Q: The target is a DUF2175 domain-containing protein from Acidiplasma: MEYNCYLCNKTIKTGEKFTFTKEGSVHLDCFISNKRKSLDEGRLEYLRTLSLILDYELTYLIQLLSLRTDDKESQELVRKRITAIEKESGETTNLIYNL

The starting binder is a nanobody (VHH): QVQLVESGGGVVQPGRSLRLSCAASGFEIGDFPTGWYRQAPGKQRELVAYIIGGSASTRYADSVKGRFTISRDNSKNTMYLQMNSLKPEDTAVYYCARLSIGSPDNLYWGQGTQVTVSS

The predicted pose of the binder on its target:
């Protein structure tokens, strides 16, 4: 089983921004574009704000995943920050999903 | 530290059942997508089933649909794989994993538990 975007059906590659919903794995851009289509005009600014937050969170996560260090204390800090931002990204994803 | 520890593997006859457990520590299992992988001798690891953190929605590989059920108990921080109607082709080391958002590679998984299905 490969990780494919459930909206575009393309393989999700290392370094691409993606998240998980109950539908499966999904590219960030696909997820936001699809939600925008079904959302009434009064909620579009909230979606825009959430999508920017998720974009920043996933960008930070990708940067943390690429960080390399030999220092044990730094390694532990990076691991803790990855865990925290993965949790925040999941929460932002759920807010968007449930709009 | 994020840790995942599998248990419940063993040797069973075809048609029988096993239940695997995955005890998680260092994170809340209900907050993240988590799943089960397996690796048969000489083969690549493959994703068997996963469960989404918030909604508890599940997905299965075609080869196990209808036979395997993934579940979790957030109060025990533990994920399970109920494996029914086992076949010799299910023989593998089974790993639980926390799926990483932003990368398709698994960053965290356990040591594995052996499941052997033979008559």
């Amino acid at each position: 089983m490969e990780y494919n975007c459930y909206l575009c059906n393309k393989t999700i590659k290392t370094g691409e921004k993606f998240t998980f919903t109950k539908e499966g794995s999904v590219h960030l851009d696909c997820f936001i574009s699809n939600k925008r289509k079904s959302l009434d005009e009064g909620r579009l600014e909230y979606l825009r704000t959430l999508s920017l937050i998720l974009d920043y969170e996933l960008t930070y996560l990708i940067q943390l995943l690429s960080l390399r260090t030999d220092d044990k204390e730094s390694q532990e800090l990076v691991r803790k920050r990855i865990t925290a931002i993965e949790k925040e990204s999941g929460e932002t994803t759920n807010l968007i999903y449930n709009l | 530290q994020v840790q995942l520890v599998e248990s419940g593997g063993g040797v069973v006859q075809p048609g029988r059942s096993l239940r695997l457990s995955c005890a998680a520590s260092g994170f809340e299992i209900g907050d993240f997508p988590t799943g089960w992988y397996r690796q048969a001798p000489g083969k690549q690891r493959e994703l068997v089933a996963y469960i989404i953190g918030g909604s508890a929605s599940t997905r299965y590989a075609d080869s196990v649909k209808g036979r395997f059920t993934i579940s979790r108990d957030n109060s025990k921080n533990t994920m399970y794989l109920q494996m029914n109607s086992l076949k010799p082709e299910d023989t593998a080391v089974y790993y639980c994993a926390r799926l990483s958002i932003g990368s398709p590679d698994n960053l965290y998984w356990g040591q594995g538990t052996q499941v052997t299905v033979s008559s």

Where do they meet?

A: Everything said here about structures and binding comes from computational prediction, not measurement. Numbering is sequential along each chain, with no antibody scheme.

The site has an aromatic patch, target Y3, F18 and F20, covered by side chains from the nanobody's framework and its three binding loops, the CDRs. Nearby, a target helix presents R79, T83, E86 and K87. Binder D31 forms a salt bridge with target K87, and binder R98 forms one with target E86.

Q: What does the first trial, S57D in CDR2, do?

A: It performs about the same in silico, so the start remains the running best. Both serine and aspartate rest against target K22, and placing a negative charge near that lysine brings no evident benefit.

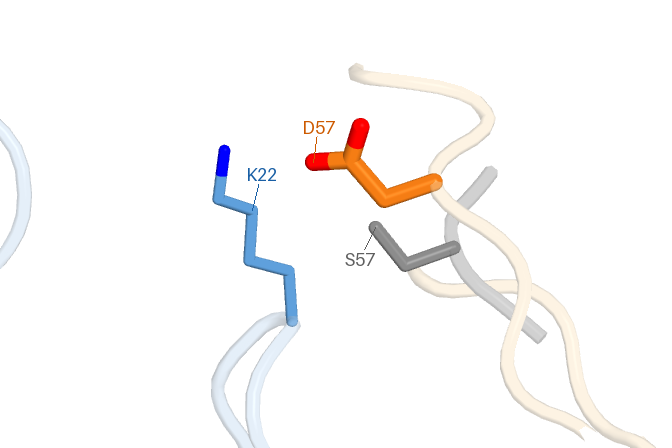
S57D beside target K22, with the old side chain gray, the new one orange and target residues blue. Each close-up shows one of several predicted models, with close polar atoms joined by dashes; only those that persist from model to model count as bonds in the text.

Q: What about P104M in CDR3?

A: This edit is predicted to boost binding and is carried forward. Proline contacts target Y3, K13, T14 and F18, while methionine keeps only the two aromatics, and binder S100 loses its hydrogen bond to target E86. A flexible hydrophobic chain may suit those rings better, though the contacts alone do not explain the gain.

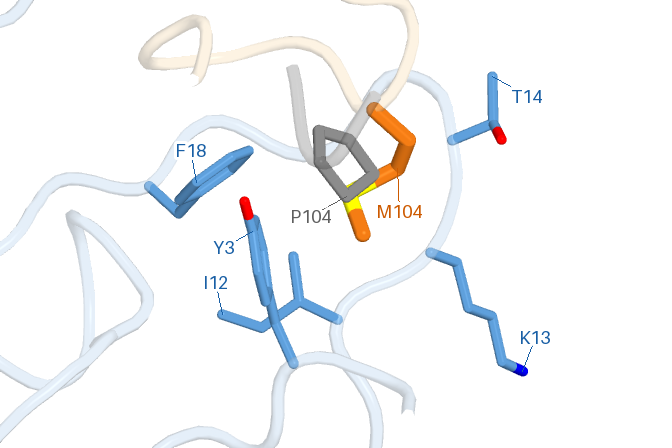
P104M with target Y3, K13, T14 and F18.

Q: And Y50R in CDR2?

A: It underperforms the running best by a wide margin in silico. Tyrosine lies against target F20, whereas the arginine variant cannot be placed reliably on the target. A charged group is probably a poor partner for that ring.

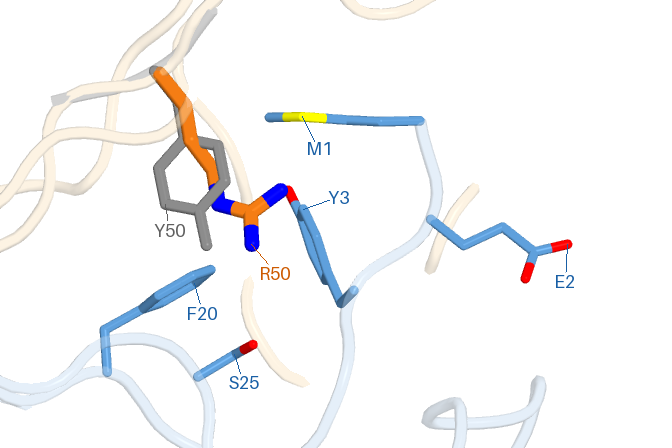
Y50R overlaid on the earlier pose, near target Y3, F20 and S25.

Q: How does Y50L compare?

A: Leucine is predicted to diminish binding too, though less severely. Again no dependable complex emerges, which suggests that hydrophobicity alone cannot replace the tyrosine beside target F20.

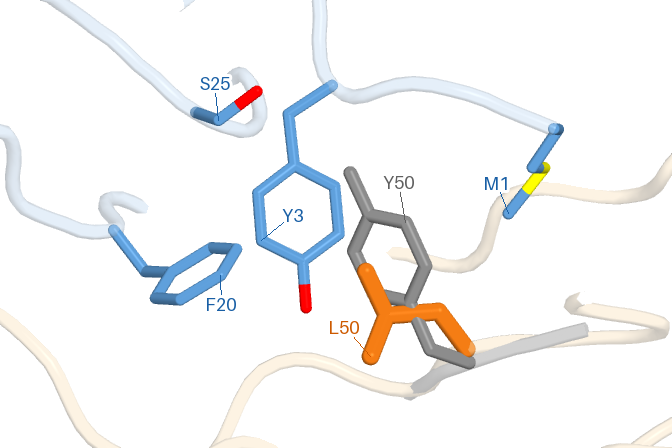
Y50L overlaid on the earlier pose, near target Y3, F20 and S25.

Q: What happens with M104W in CDR3?

A: It underperforms in silico, so methionine stays. Its packing against target Y3 and F18 gives way to an uncertain binding mode, perhaps because tryptophan is too bulky and rigid here.

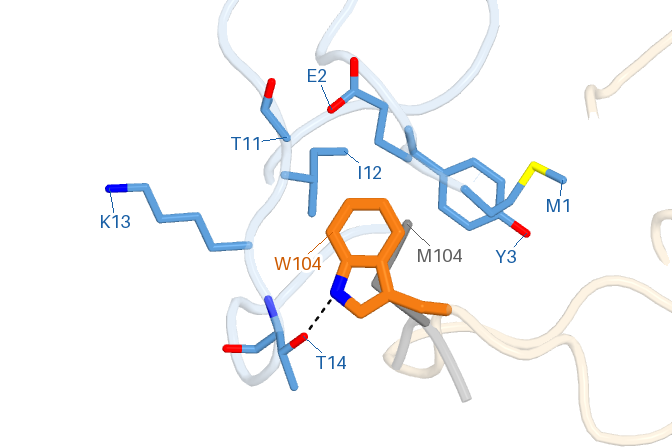
M104W with target M1, Y3, K13 and T14.

Q: And Y108R, also in CDR3?

A: This is predicted to diminish binding sharply. Tyrosine leans on target R79, and the variant has no trustworthy placement. Repulsion between the two arginines could contribute.

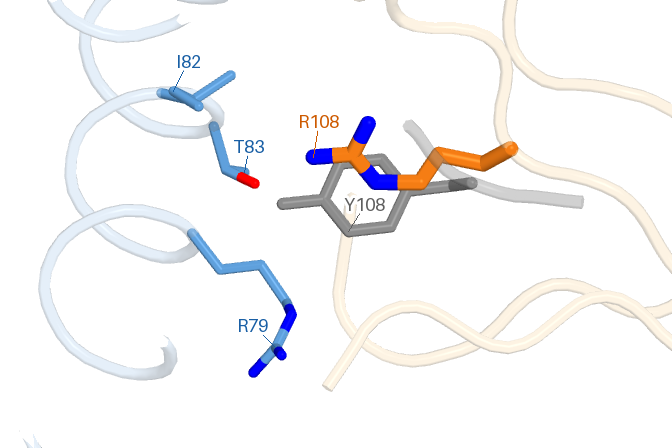
Y108R with target R79, I82 and T83.

Q: What comes of pairing R59V in CDR2 with G102K in CDR3?

A: The pair greatly underperforms in silico. Beforehand, binder R59 has no consistent target contact and G102 only grazes target E16, F18 and I62; afterwards, the complex is uncertain. Lysine may crowd the space that glycine leaves, but neither edit is isolated.

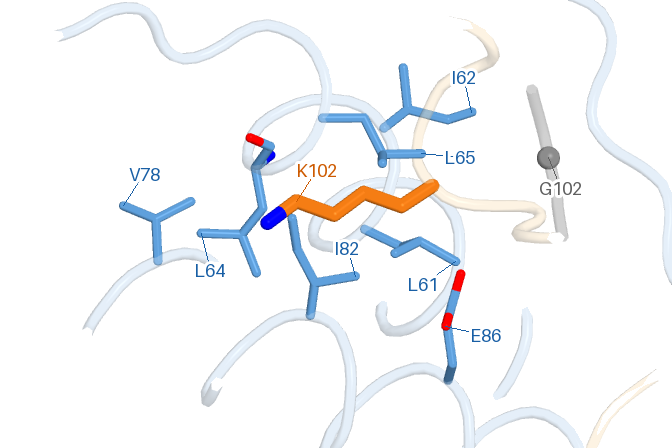
G102K overlaid on the earlier pose, near target L61, I62, L65 and E86.

Q: How does R98P in CDR3 fare?

A: It is predicted to diminish binding. Arginine packs against and hydrogen-bonds to target T83, besides its salt bridge with target E86. Proline can supply neither polar interaction and may distort the loop, which could explain why no clear binding mode appears.

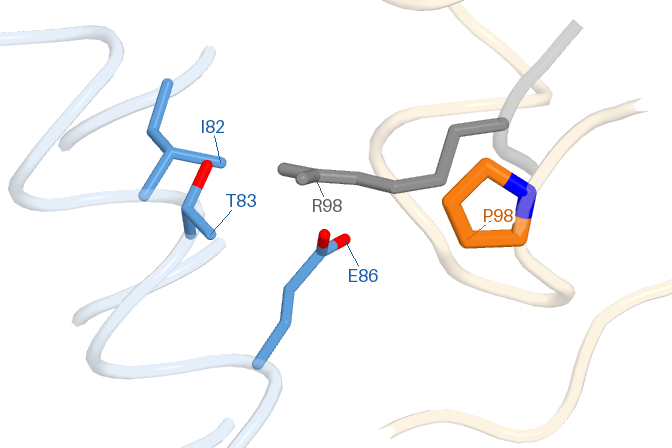
R98P with target I82, T83 and E86.

Q: What about P33T in CDR1 with I101L in CDR3?

A: Together they strongly outperform the running best in silico, and both are kept. Position 33 gives up its contact with target F20. Position 101 keeps target F20 and L58, trading L61 for T19 and S89.

Hydrogen bonds also appear from binder Y50 to the backbone of target G24, from the binder's G53 backbone to target N94, and from binder S100 to target E86, while binder L107 loses its packing against target I82. The loops may be settling differently, but neither edit can take the credit alone.

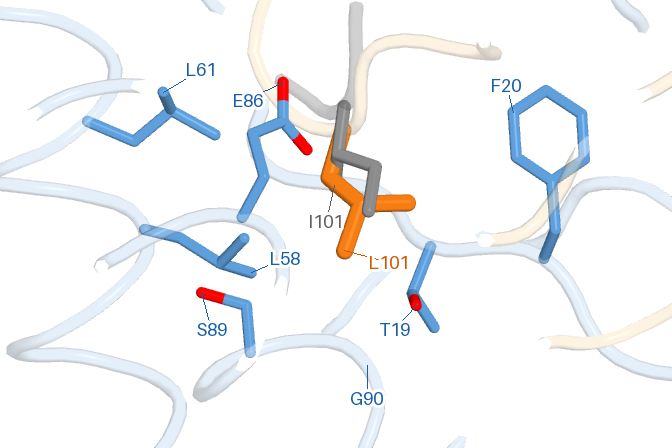
I101L with target T19, F20, L58, L61 and S89.

Q: What does S103F in CDR3 do?

A: It is predicted to diminish binding greatly. Serine brushes target F18 and L65, whereas phenylalanine lies against target T14. The large ring may not fit where serine sits.

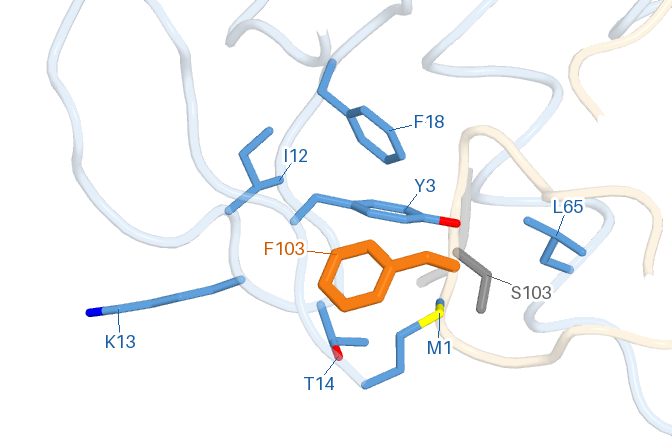
S103F with target T14, F18 and L65.

Q: And I52F in CDR2 with L101T in CDR3?

A: In silico, this trial underperforms badly. Binder I52 contacts target F20 and T21, and binder L101 contacts target T19, F20, L58 and S89, but the variant has no reliable placement. Extra bulk at 52, lost hydrophobic surface at 101, or both could be responsible.

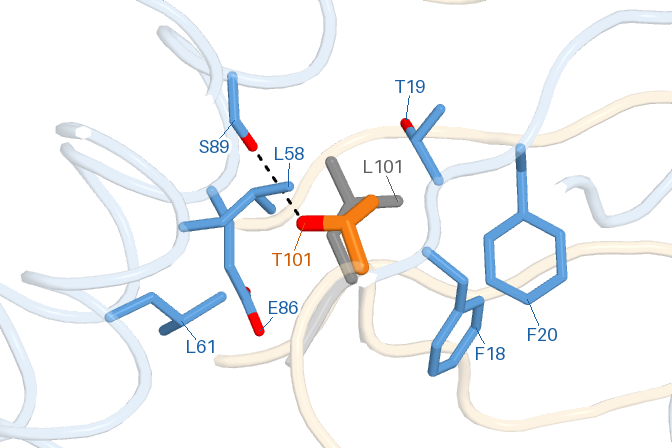
L101T with target T19, F20, L58 and S89.

Q: What is the result of T58R in CDR2?

A: The edit is predicted to diminish binding substantially. Either residue only skims target K22, so the contacts do not explain the drop.

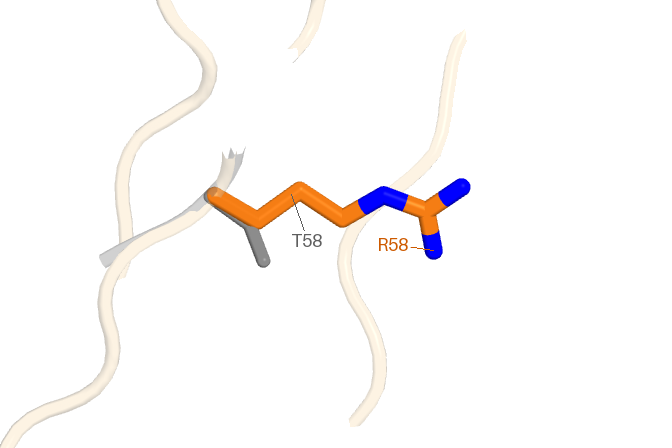
T58R, with no target residue close enough to be drawn.

Q: How about S100F in CDR3?

A: It underperforms heavily in silico. Serine's hydrogen bond to target E86 is replaced by packing against target L65, I82 and E86. Covering a carboxylate with a nonpolar ring while removing its partner probably costs more than the packing returns.

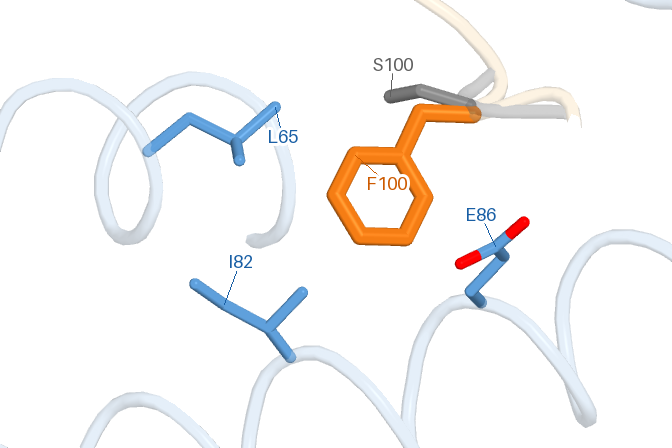
S100F with target L65, I82 and E86.

Q: And N106D in the same loop?

A: This is predicted to diminish binding steeply. Both residues make only glancing contact with target Y3, though binder W109 loses its packing against target M1. The new charge may be unwelcome, but the contacts say little about why the loss is so large.

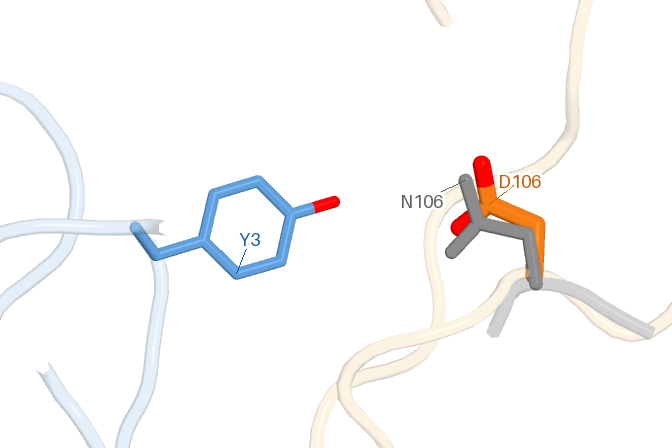
N106D beside target Y3.

Q: What does Y108Q in CDR3 give?

A: It underperforms by a large margin in silico. Tyrosine now only grazes target R79, and glutamine makes no lasting contact. Since arginine also fares poorly here, the ring may matter, perhaps by supporting the loop.

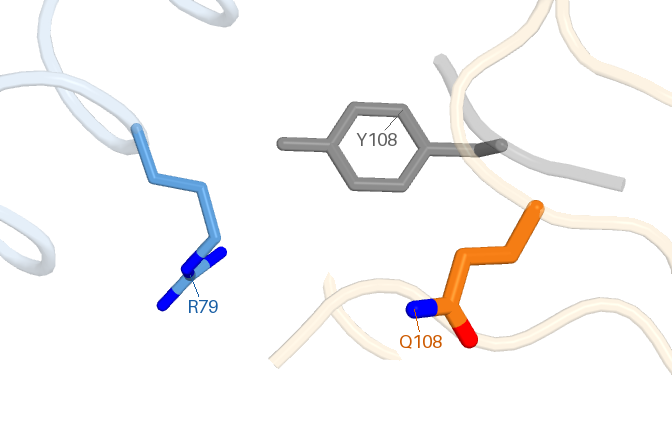
Y108Q beside target R79.

Q: What about L101I with S103A, both in CDR3?

A: The combination is predicted to diminish binding greatly. Isoleucine keeps target T19, L58 and S89 but loses F20, while alanine firms up serine's slight contact with target L65. This fits a preference for leucine at 101, although no trial changes that position alone.

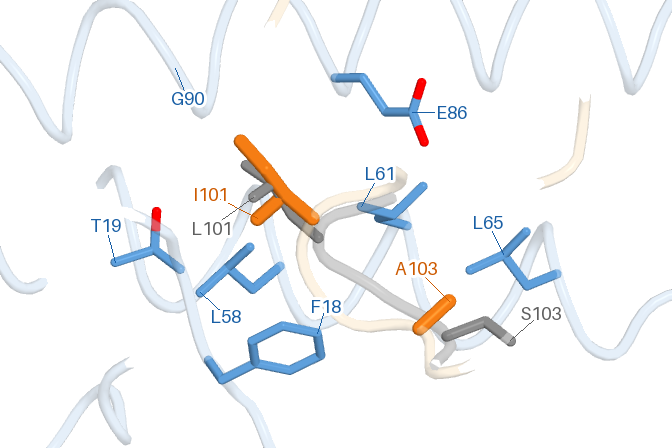
L101I and S103A with target F18, T19, L58 and L65.

Q: How does L107N in CDR3 fare?

A: It outperforms the running best in silico and takes its place. Leucine lightly touches target L65 and I82, whereas asparagine lightly touches target Y3. Target M1 gains contact with binder M104 and loses it with binder Y37 and W109. A polar residue may suit this loosely packed position, but the contacts give no clear cause.

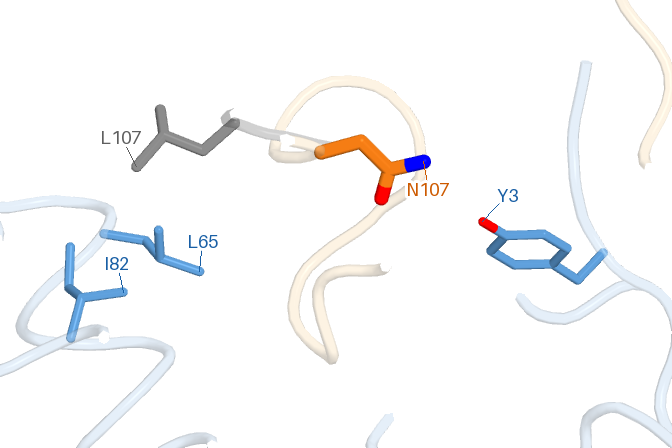
L107N with target Y3, L65 and I82.

Q: And L99P in CDR3?

A: Proline is predicted to diminish binding severely. It keeps leucine's contact with target F20 and adds Y3, and binder L47 and Y50 gain packing near the target's N-terminus. However, Y50 loses its hydrogen bonds to the backbone of target T21 and G24, and binder I52 leaves T21. The added packing apparently cannot compensate.

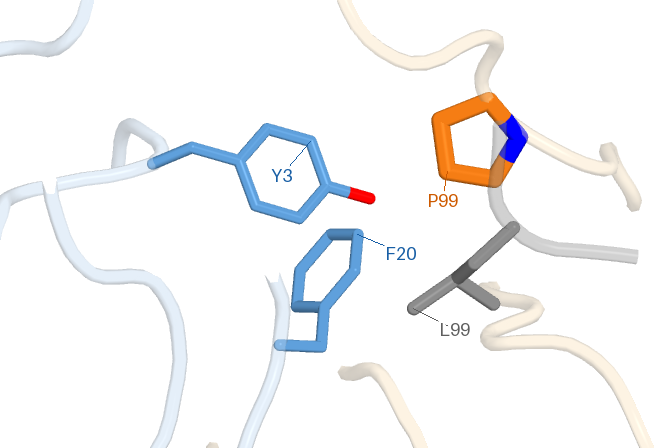
L99P with target Y3 and F20.

Q: What happens with F32E in CDR1 plus G102T in CDR3?

A: The pair strongly underperforms in silico. Phenylalanine spans target T83, E86 and K87, while glutamate contacts only E86, bringing like charges together. Threonine packs against target L61, I62 and L65, where glycine makes only faint contacts. Despite other packing gains, binder Y37 loses its hydrogen bond to target Y3, and binder I52 and R98 lose packing against target F20 and T83, respectively. Repulsion is a plausible cause, but the edits are not separated.

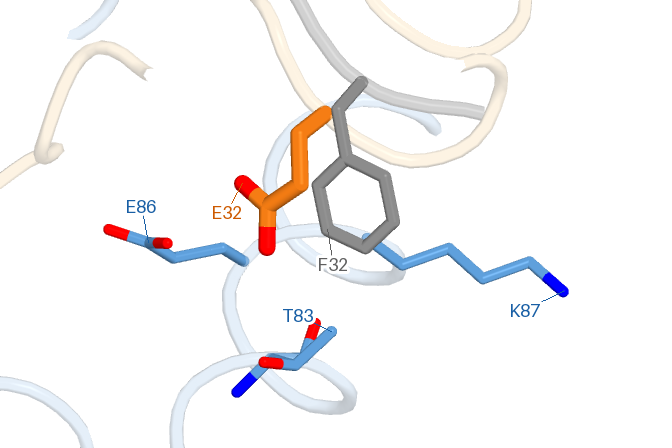
F32E with target T83, E86 and K87.

Q: Which design is best overall?

A: The one carrying P33T, I101L, P104M and L107N, which far outperforms the start in silico and has a confidently predicted interface: QVQLVESGGGVVQPGRSLRLSCAASGFEIGDFTTGWYRQAPGKQRELVAYIIGGSASTRYADSVKGRFTISRDNSKNTMYLQMNSLKPEDTAVYYCARLSLGSMDNNYWGQGTQVTVSS

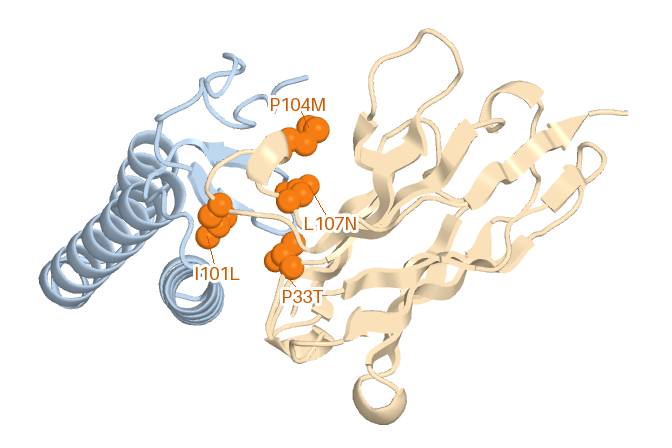
The final complex, with the target pale blue, the binder pale orange and side chains that differ from the start as orange spheres.

Q: What does this target want from a binder?

A: The predictions favor hydrophobic cover for target F20, supplied by binder Y50, I52, L99 and L101, with the tyrosine also hydrogen-bonding to the target backbone. At target Y3, they favor a flexible methionine at binder 104, alongside a hydrogen bond from binder Y37.

Along the helix, the favored design offers complementary chemistry: binder R98 and a small hydrogen-bonding S100 for target E86, binder D31 for target K87, and the ring of binder F32 across both. In CDR3, the predictions also favor a polar asparagine at 107 and keeping tyrosine at 108.

They argue against large aromatics at binder 100, 103 and 104, proline at 98 or 99, arginine or leucine at 50, and probably negative charge facing target E86. Light contact does not make a position safe to change, since adding charge at binder 58 or 106 is predicted to diminish binding sharply.